Changing a nanobody against a bacterial DUF2442 protein

The target is a bacterial DUF2442 domain-containing protein, possibly just one domain of it: MGILAAAADERVADVRFDEDRLIVDLMDGRTIAVPLAWYPRLFEATPAQRAHWEKIGAGYGIHWPDIDEDLSTEGLLRGAPAPRVKAA

The starting nanobody, numbered sequentially along its chain, is: QVQLVESGGGLAQAGGSLRLSCAASGRTSSLKAMAWFRQPPGKEREFVAAGLTSRPTYYYADSVKGRFTISRDNAKNTVYLQMNSLKPEDTAVYYCAAIERRAFADEDDVDYWGQGTQVTVSS

A model of the two together, with the target as the first chain:
Amino acid sequence: MGILAAAADERVADVRFDEDRLIVDLMDGRTIAVPLAWYPRLFEATPAQRAHWEKIGAGYGIHWPDIDEDLSTEGLLRGAPAPRVKAA
Amino acid sequence: QVQLVESGGGLAQAGGSLRLSCAASGRTSSLKAMAWFRQPPGKEREFVAAGLTSRPTYYYADSVKGRFTISRDNAKNTVYLQMNSLKPEDTAVYYCAAIERRAFADEDDVDYWGQGTQVTVSS
């Protein structure tokens, strides 16, 4: 028996946007689309700021440096809105 | 220069719990994340969990979600891994990791490693 062909892998493969949604492709072939309105910093960001993302959390997260936003693939799958960040 | 010291490893039975600790010392203000990795016998080292130092944001590998919880004590520069519902496949050497960059895609981005602590889960 070879390696299983279909196993969960919630690491980020790609991040895309349409007119009103954040779209995240996972390494296991699933795609998550969530409303941008759930993530105010992304909603208000320019296309260039949205496109400038990097992997965080060993691929289980997405960081946007220009707007200081962090999301996890676990949170996206669960339908969690953007966490509130208290002032330092 | 940052030093990491793990503790809390040992033997557990399946279904049991263990709590790992990692104390960071030295120039810890430069750290952007702390994480746990593990190396099962005969396998490559794999990611377990990570937390950012600047906010309560946490990431978990698929195999441990719902069972393991990473937490951090900012005052002590210490990160913890609470491991519940342990399985024999959780048997591994667990390594604490510290990362100075926000971007962190895999173990090649780790700047500092601890010495490792053995966790053994018997059925």

All structures and effects on binding here are computed predictions, and none has been tested experimentally.

The first trial makes Ile99Ser and Glu100Asp in the nanobody's CDR3, where neither residue holds a steady target contact. The pair is expected to hurt. The new residues make no lasting contact either, but the binder's Phe104 loses a backbone hydrogen bond to target Lys55, perhaps because the loop shifts. The starting design remains the incumbent, the best so far.

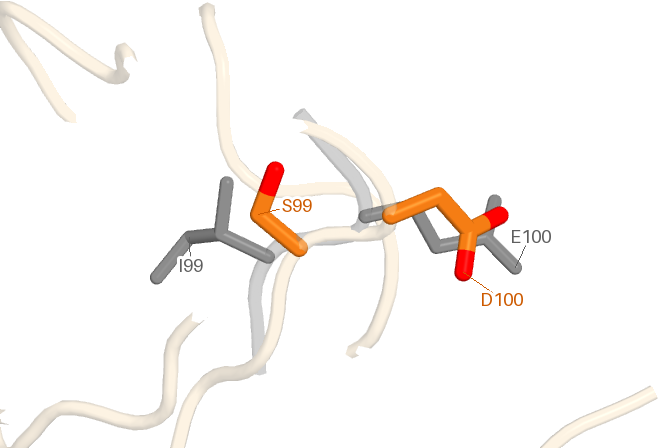
Ile99Ser and Glu100Asp, with no target residue close enough to draw; close-ups show old side chains in gray, new ones in orange and target residues in blue. In every panel, a dashed line is a polar contact in that particular model; the description keeps to bonds found in a majority of the models.

Next come Arg55His, Tyr58Trp and Tyr59Asn in CDR2. Arg55 forms salt bridges with target Asp68 and Asp70, Tyr58 grazes Ser72, and Tyr59 lies against Ile56, Gly57, Tyr60, Gly61 and Ser72. These changes are expected to hurt badly. His55 offers only a hydrogen bond to Asp70, and Asn59 reaches just Gly57 and Tyr60. Lost charge pairing and lost packing probably both matter.

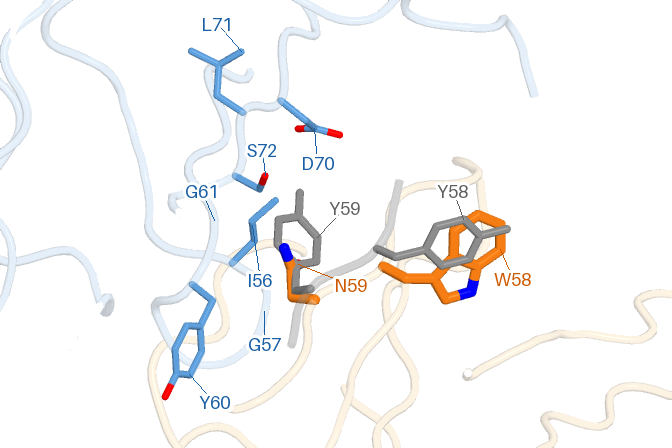
Tyr59Asn and Tyr58Trp near target Ile56, Gly57, Tyr60 and Ser72.

The third trial combines Tyr58Phe, at the edge of the interface, with Phe104Leu and Ala105Thr in CDR3. Phe104 makes backbone hydrogen bonds to target Lys55, Gly57 and Ala58 and rests on the latter two, while Ala105 touches target Lys55. This is expected to hurt. Leu104 loses the packing and the bond to Lys55, suggesting that a flat ring suits this loop's small residues better.

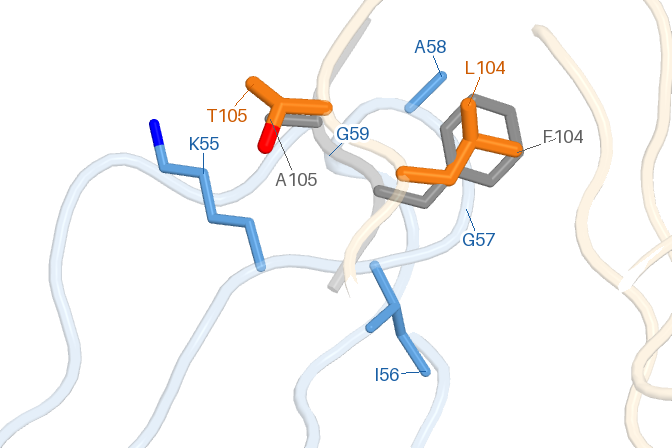
Phe104Leu and Ala105Thr beside target Lys55 through Gly59.

Arg55Gln, Tyr58Trp and Tyr59Gly alter the binder's aspartate partner, its light contact with Ser72 and its broadly packed tyrosine. The combination is expected to hurt severely. No reliable bound arrangement emerges, plausibly because glutamine has no charge and glycine has no side chain to fill the ring's space.

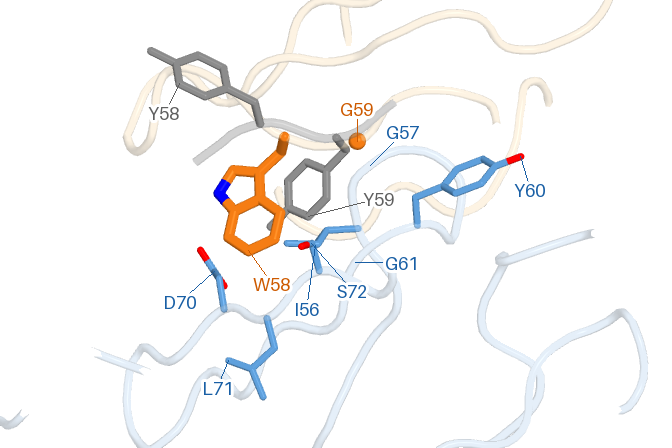
Tyr58Trp and Tyr59Gly near target Ile56, Tyr60 and Ser72.

The fifth trial makes Arg102Tyr, Phe104Asn and Ala105Leu in CDR3. Arg102 touches target Ile56, hydrogen bonds to His63 and pairs with Asp68 and Asp70, while the other two line the target's Lys55 to Ala58 stretch. Together they are expected to hurt greatly. The complex cannot be modeled with confidence, and losing a charge and a ring at once is a likely cause.

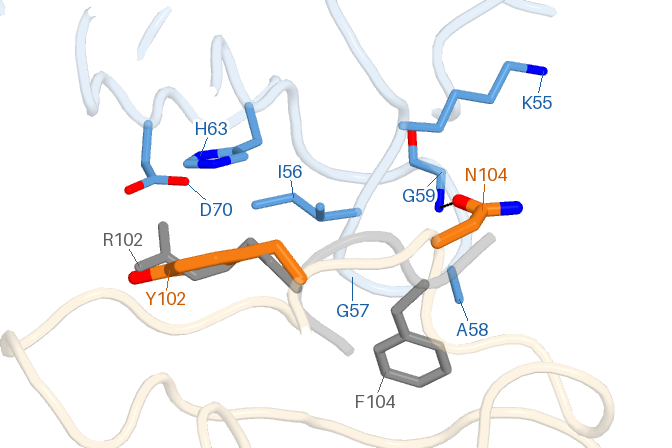
Phe104Asn and Arg102Tyr near target Ile56, Gly57, His63 and Asp70.

Ser29Asp changes a CDR1 residue with no stable contact, and Arg102Ser and Phe104Ile replace the same aspartate-binding arginine and loop-covering ring. This set is expected to hurt a great deal. Again the binder's placement is uncertain. Serine cannot form salt bridges, and branched isoleucine may fit the loop poorly.

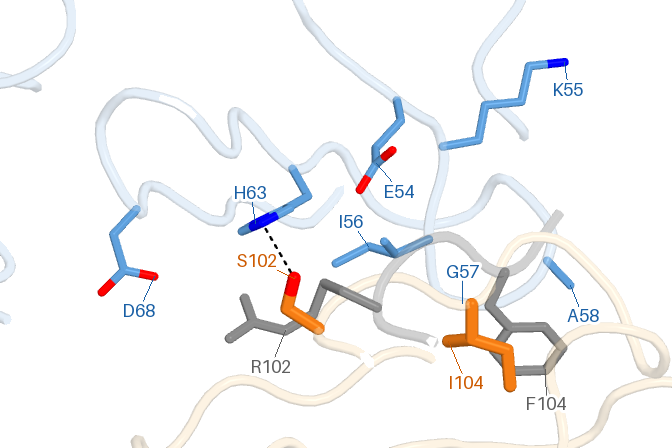
Phe104Ile and Arg102Ser near target Gly57, Ala58, His63 and Asp68.

The seventh trial makes Leu52Val, Tyr59Ser and Phe104Trp. Leu52, in CDR2, leans on target Ile56 and Asp70, and both aromatics contact the loop around Gly57. The trio is expected to hurt badly. Val52 hardly reaches its partners and Ser59 keeps only Gly57. Trp104 still covers Gly57 and Ala58 but loses its backbone bonds to them. The smaller CDR2 side chains probably leave Ile56 poorly covered.

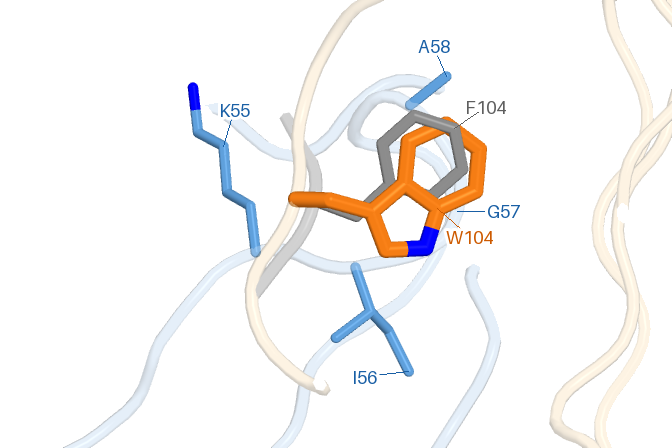
Phe104Trp beside target Lys55 through Ala58.

Phe104Gly removes the ring over target Gly57 and Ala58, and Val110Met changes a CDR3 residue with no steady contact. The pair is expected to hurt considerably. Met110 stays clear of the target, while Gly104 loses the packing and the backbone bonds. Glycine can make such bonds, so the ring may be what holds this backbone in position.

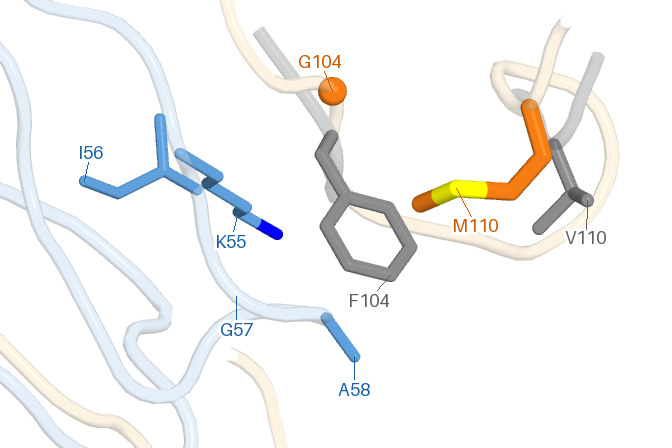
Phe104Gly and Val110Met, with target Lys55 through Ala58.

Arg55Pro, Ala103Leu and Phe104Asn replace the binder's contacts with the two aspartates, Glu54 and the Gly57 loop, respectively. They are expected to hurt severely. No dependable pose is found, so any reason is tentative, but proline removes a charge and constrains the backbone, and asparagine lacks the ring's surface.

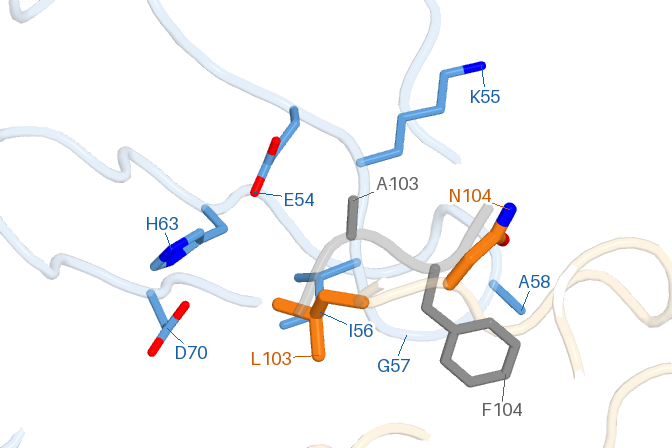
Phe104Asn and Ala103Leu overlaid on the incumbent's pose, near target Glu54 through Ala58.

The tenth trial makes Ala103Gln and Asp106Phe in CDR3, where Ala103 touches target Glu54 and Asp106 brushes Ala58. This is expected to hurt. Gln103 keeps its contact, Phe106 finds no steady partner, and the binder's Arg102 slips off target Ile56. The added bulk may disturb the loop without adding useful packing.

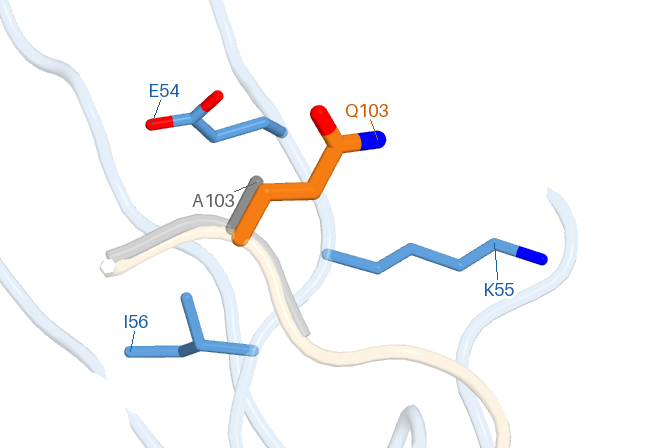
Ala103Gln beside target Glu54, Lys55 and Ile56.

Arg55Lys and Ala105Asn change the CDR2 residue that pairs with target Asp68 and Asp70 and the CDR3 residue that touches target Lys55. These changes are expected to help, and both enter the new incumbent. The binder's lysine keeps the salt bridges and the hydrogen bond to the Asp68 backbone, and Asn105 keeps alanine's contact. Arg102 actually loses its hydrogen bond to His63, so the contacts do not explain the gain.

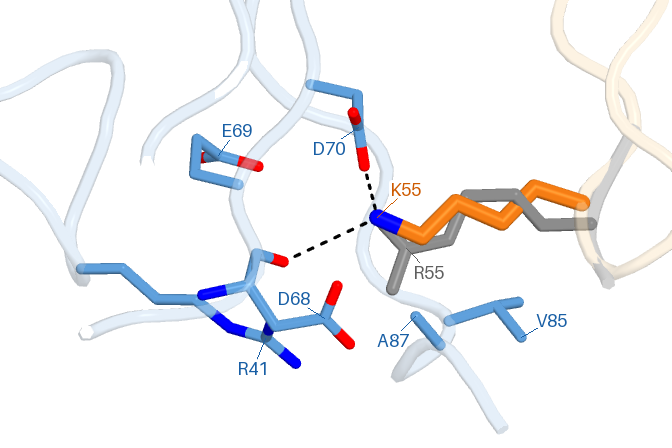
Arg55Lys near target Arg41, Asp68 and Asp70.

The twelfth trial makes Lys55Met and Tyr59Leu, replacing that salt-bridging lysine and the ring spanning target Ile56 to Ser72. It is expected to hurt badly. Leu59 retains most of the packing, though not with Gly57, and Met55 only skims the aspartates. Methionine is about as long as lysine, which suggests that length cannot substitute for charge.

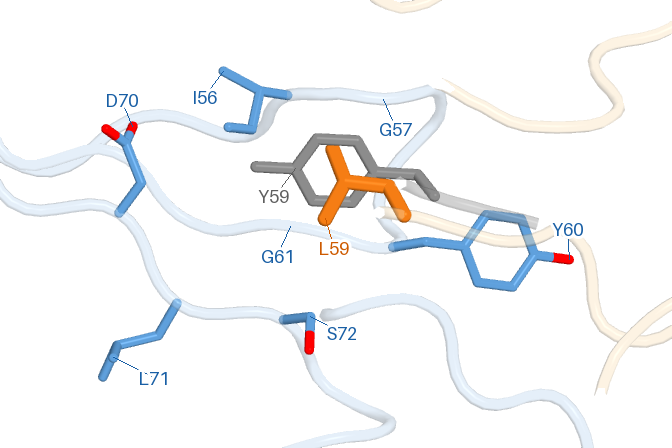
Tyr59Leu among target Ile56, Gly57, Tyr60 and Ser72.

Thr57Leu, Tyr58Thr and Arg102Lys follow. Thr57 has no steady contact, Tyr58 grazes target Ser72, and Arg102 reaches Ile56, His63 and both aspartates. The set is expected to help and becomes the incumbent. Lys102 preserves those contacts, Thr58 stays peripheral, and Leu57 now meets target Asp70. That extra packing may contribute, but no change is tested alone.

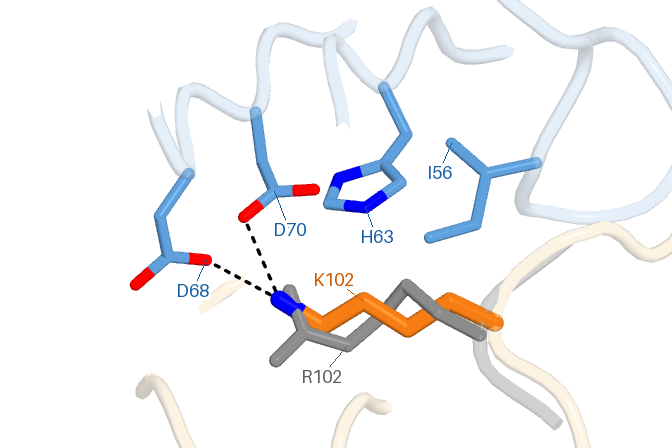
Arg102Lys near target Ile56, His63, Asp68 and Asp70.

The fourteenth trial makes Ala33Ile in CDR1, Leu57Thr and Glu100Asp. Of the old residues only Leu57 holds a contact, with target Asp70. The combination is expected to help, and all three are carried forward. Thr57 gives up that contact, which is evidently dispensable, and Asp100 makes none. Ile33 now reaches target Ile56, a hydrophobic pairing that plausibly explains the gain, though binder framework residues Phe47 and Lys65 also pick up contacts.

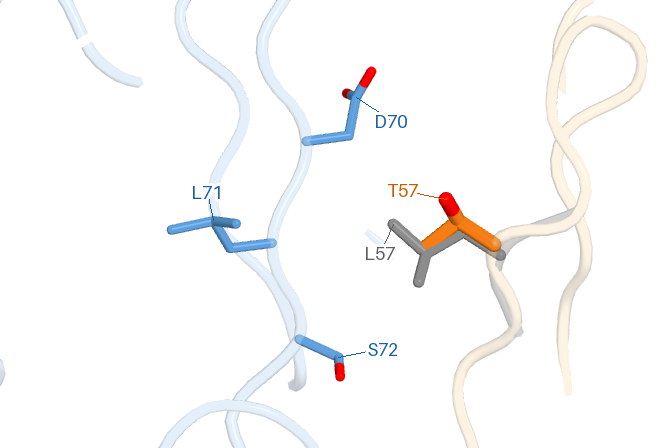
Leu57Thr near target Asp70, Leu71 and Ser72.

Lys102Gly, Ala103Phe and Asn105Met change CDR3 residues that contact the aspartate pair, Glu54 and target Lys55, respectively. They are expected to hurt greatly. Met105 extends to target Ala58 and Gly59, but Gly102 loses the salt bridges and Phe103 makes only glancing contact. The extra hydrophobic surface apparently cannot repay the lost charge pairing.

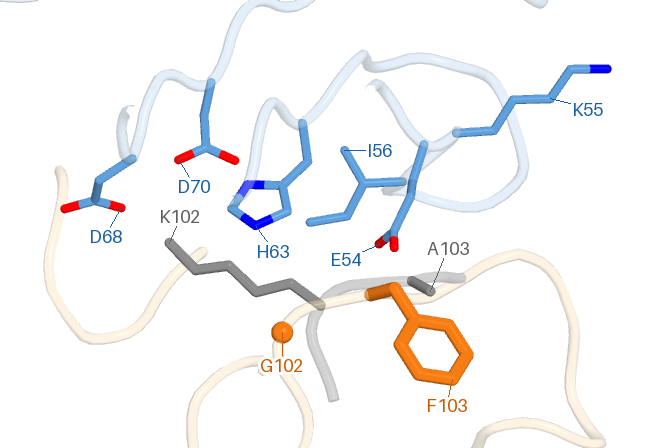
Lys102Gly and Ala103Phe near target Glu54, Ile56, His63 and Asp70.

The sixteenth trial makes Leu31Ile, at a CDR1 position without steady contact, plus Lys55Arg and Lys102Ser, at the two lysines that pair with target Asp68 and Asp70. This is expected to hurt badly. Arg55 keeps its salt bridges, whereas Ser102 trades them for a hydrogen bond to target Glu54. Position 102 is the likeliest cause, suggesting that one positive charge is not enough.

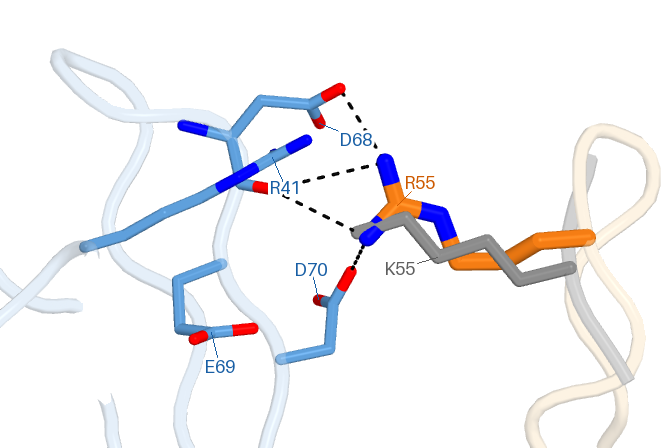
Lys55Arg near target Arg41, Asp68 and Asp70.

Lys55Asn, Ala103Asp and Phe104Met again alter the binder's contacts with the aspartates, Glu54 and the Gly57 loop. The changes are expected to hurt. Met104 preserves the ring's packing and backbone bonds, but Asn55 only hydrogen bonds to target Asp70, and Asp103 puts a negative charge beside Glu54. Poorer charge matching is the probable reason.

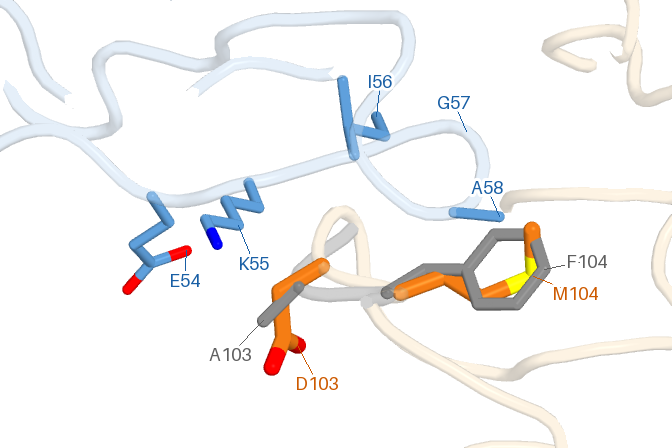
Phe104Met and Ala103Asp beside target Glu54 through Ala58.

The eighteenth trial makes Ile33Tyr, Tyr59Phe and Asn105Ser. The old residues touch target Ile56, the patch around Tyr60, and target Lys55, respectively. This set is expected to hurt. Phe59 and Ser105 keep their predecessors' contacts, while Tyr33 exchanges Ile56 packing for a hydrogen bond to the target's Gly57 backbone. That exchange may be the cost.

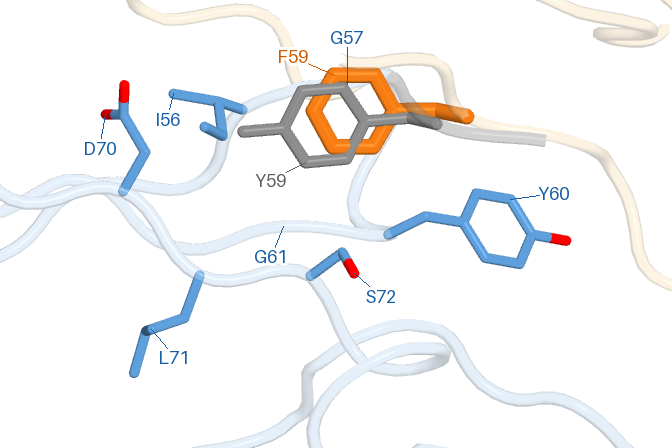
Tyr59Phe among target Ile56, Gly57, Tyr60 and Ser72.

Ile33Glu, Thr58Ile and Phe104Leu replace residues that meet target Ile56, graze Ser72 and cover the Gly57 loop. Together they are expected to hurt severely. Glu33 also leaves Ile56 to bond with the Gly57 backbone, and Ile58 has no steady contact. Leu104 keeps its backbone bonds but loses its packing. Less nonpolar contact at both 33 and 104 is the likely explanation.

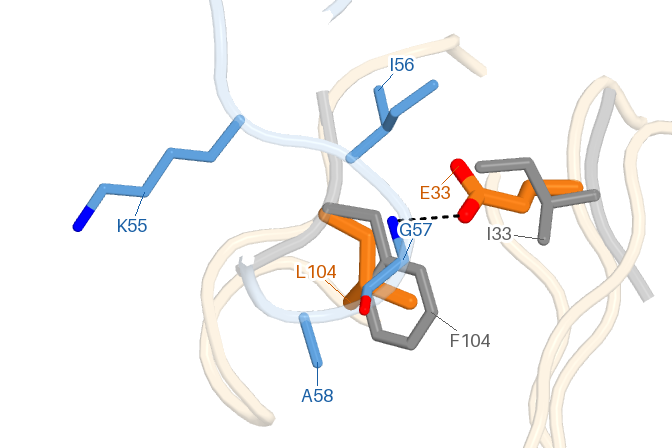
Phe104Leu and Ile33Glu near target Lys55 through Ala58.

The best design comes from the fourteenth trial and carries Ala33Ile, Arg55Lys, Tyr58Thr, Glu100Asp, Arg102Lys and Ala105Asn. It is predicted to be a large improvement on the start, with a confidently modeled interface.

Its sequence is: QVQLVESGGGLAQAGGSLRLSCAASGRTSSLKIMAWFRQPPGKEREFVAAGLTSKPTTYYADSVKGRFTISRDNAKNTVYLQMNSLKPEDTAVYYCAAIDRKAFNDEDDVDYWGQGTQVTVSS

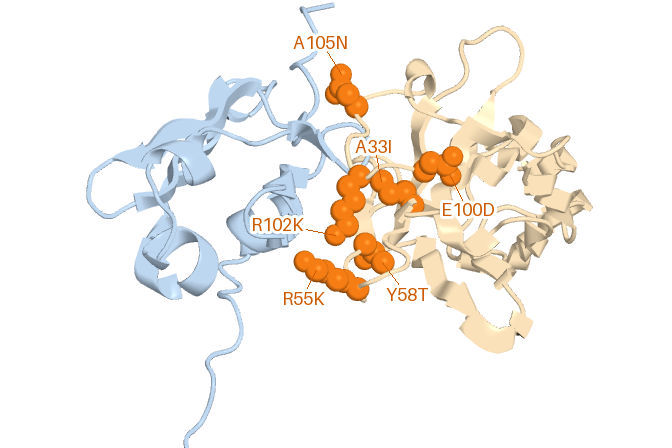
The final complex, with the target in pale blue, the binder in pale orange and side chains that differ from the start as orange spheres.

Because changes always came in groups, lessons about single positions are inferences. The predictions favor long, positive side chains at binder positions 55 and 102, facing target Asp68 and Asp70. Lysine and arginine both form those salt bridges, and the best design uses lysine. They also favor nonpolar cover for target Ile56 from Ile33, Leu52 and Tyr59, with that tyrosine spreading onto target Tyr60. Phe104 suits the Gly57 loop, combining side-chain packing with backbone hydrogen bonds, flanked by a small Ala103 and by Asn105. Binder framework residues Phe47, Ala61, Asp62 and Lys65, never changed here, complete the interface around target Tyr60 and Glu10.

The predictions argue against removing either positive charge, shrinking the side chains at 52, 59 or 104, placing an acid beside target Glu54, or trading the packing at 33 for a hydrogen bond.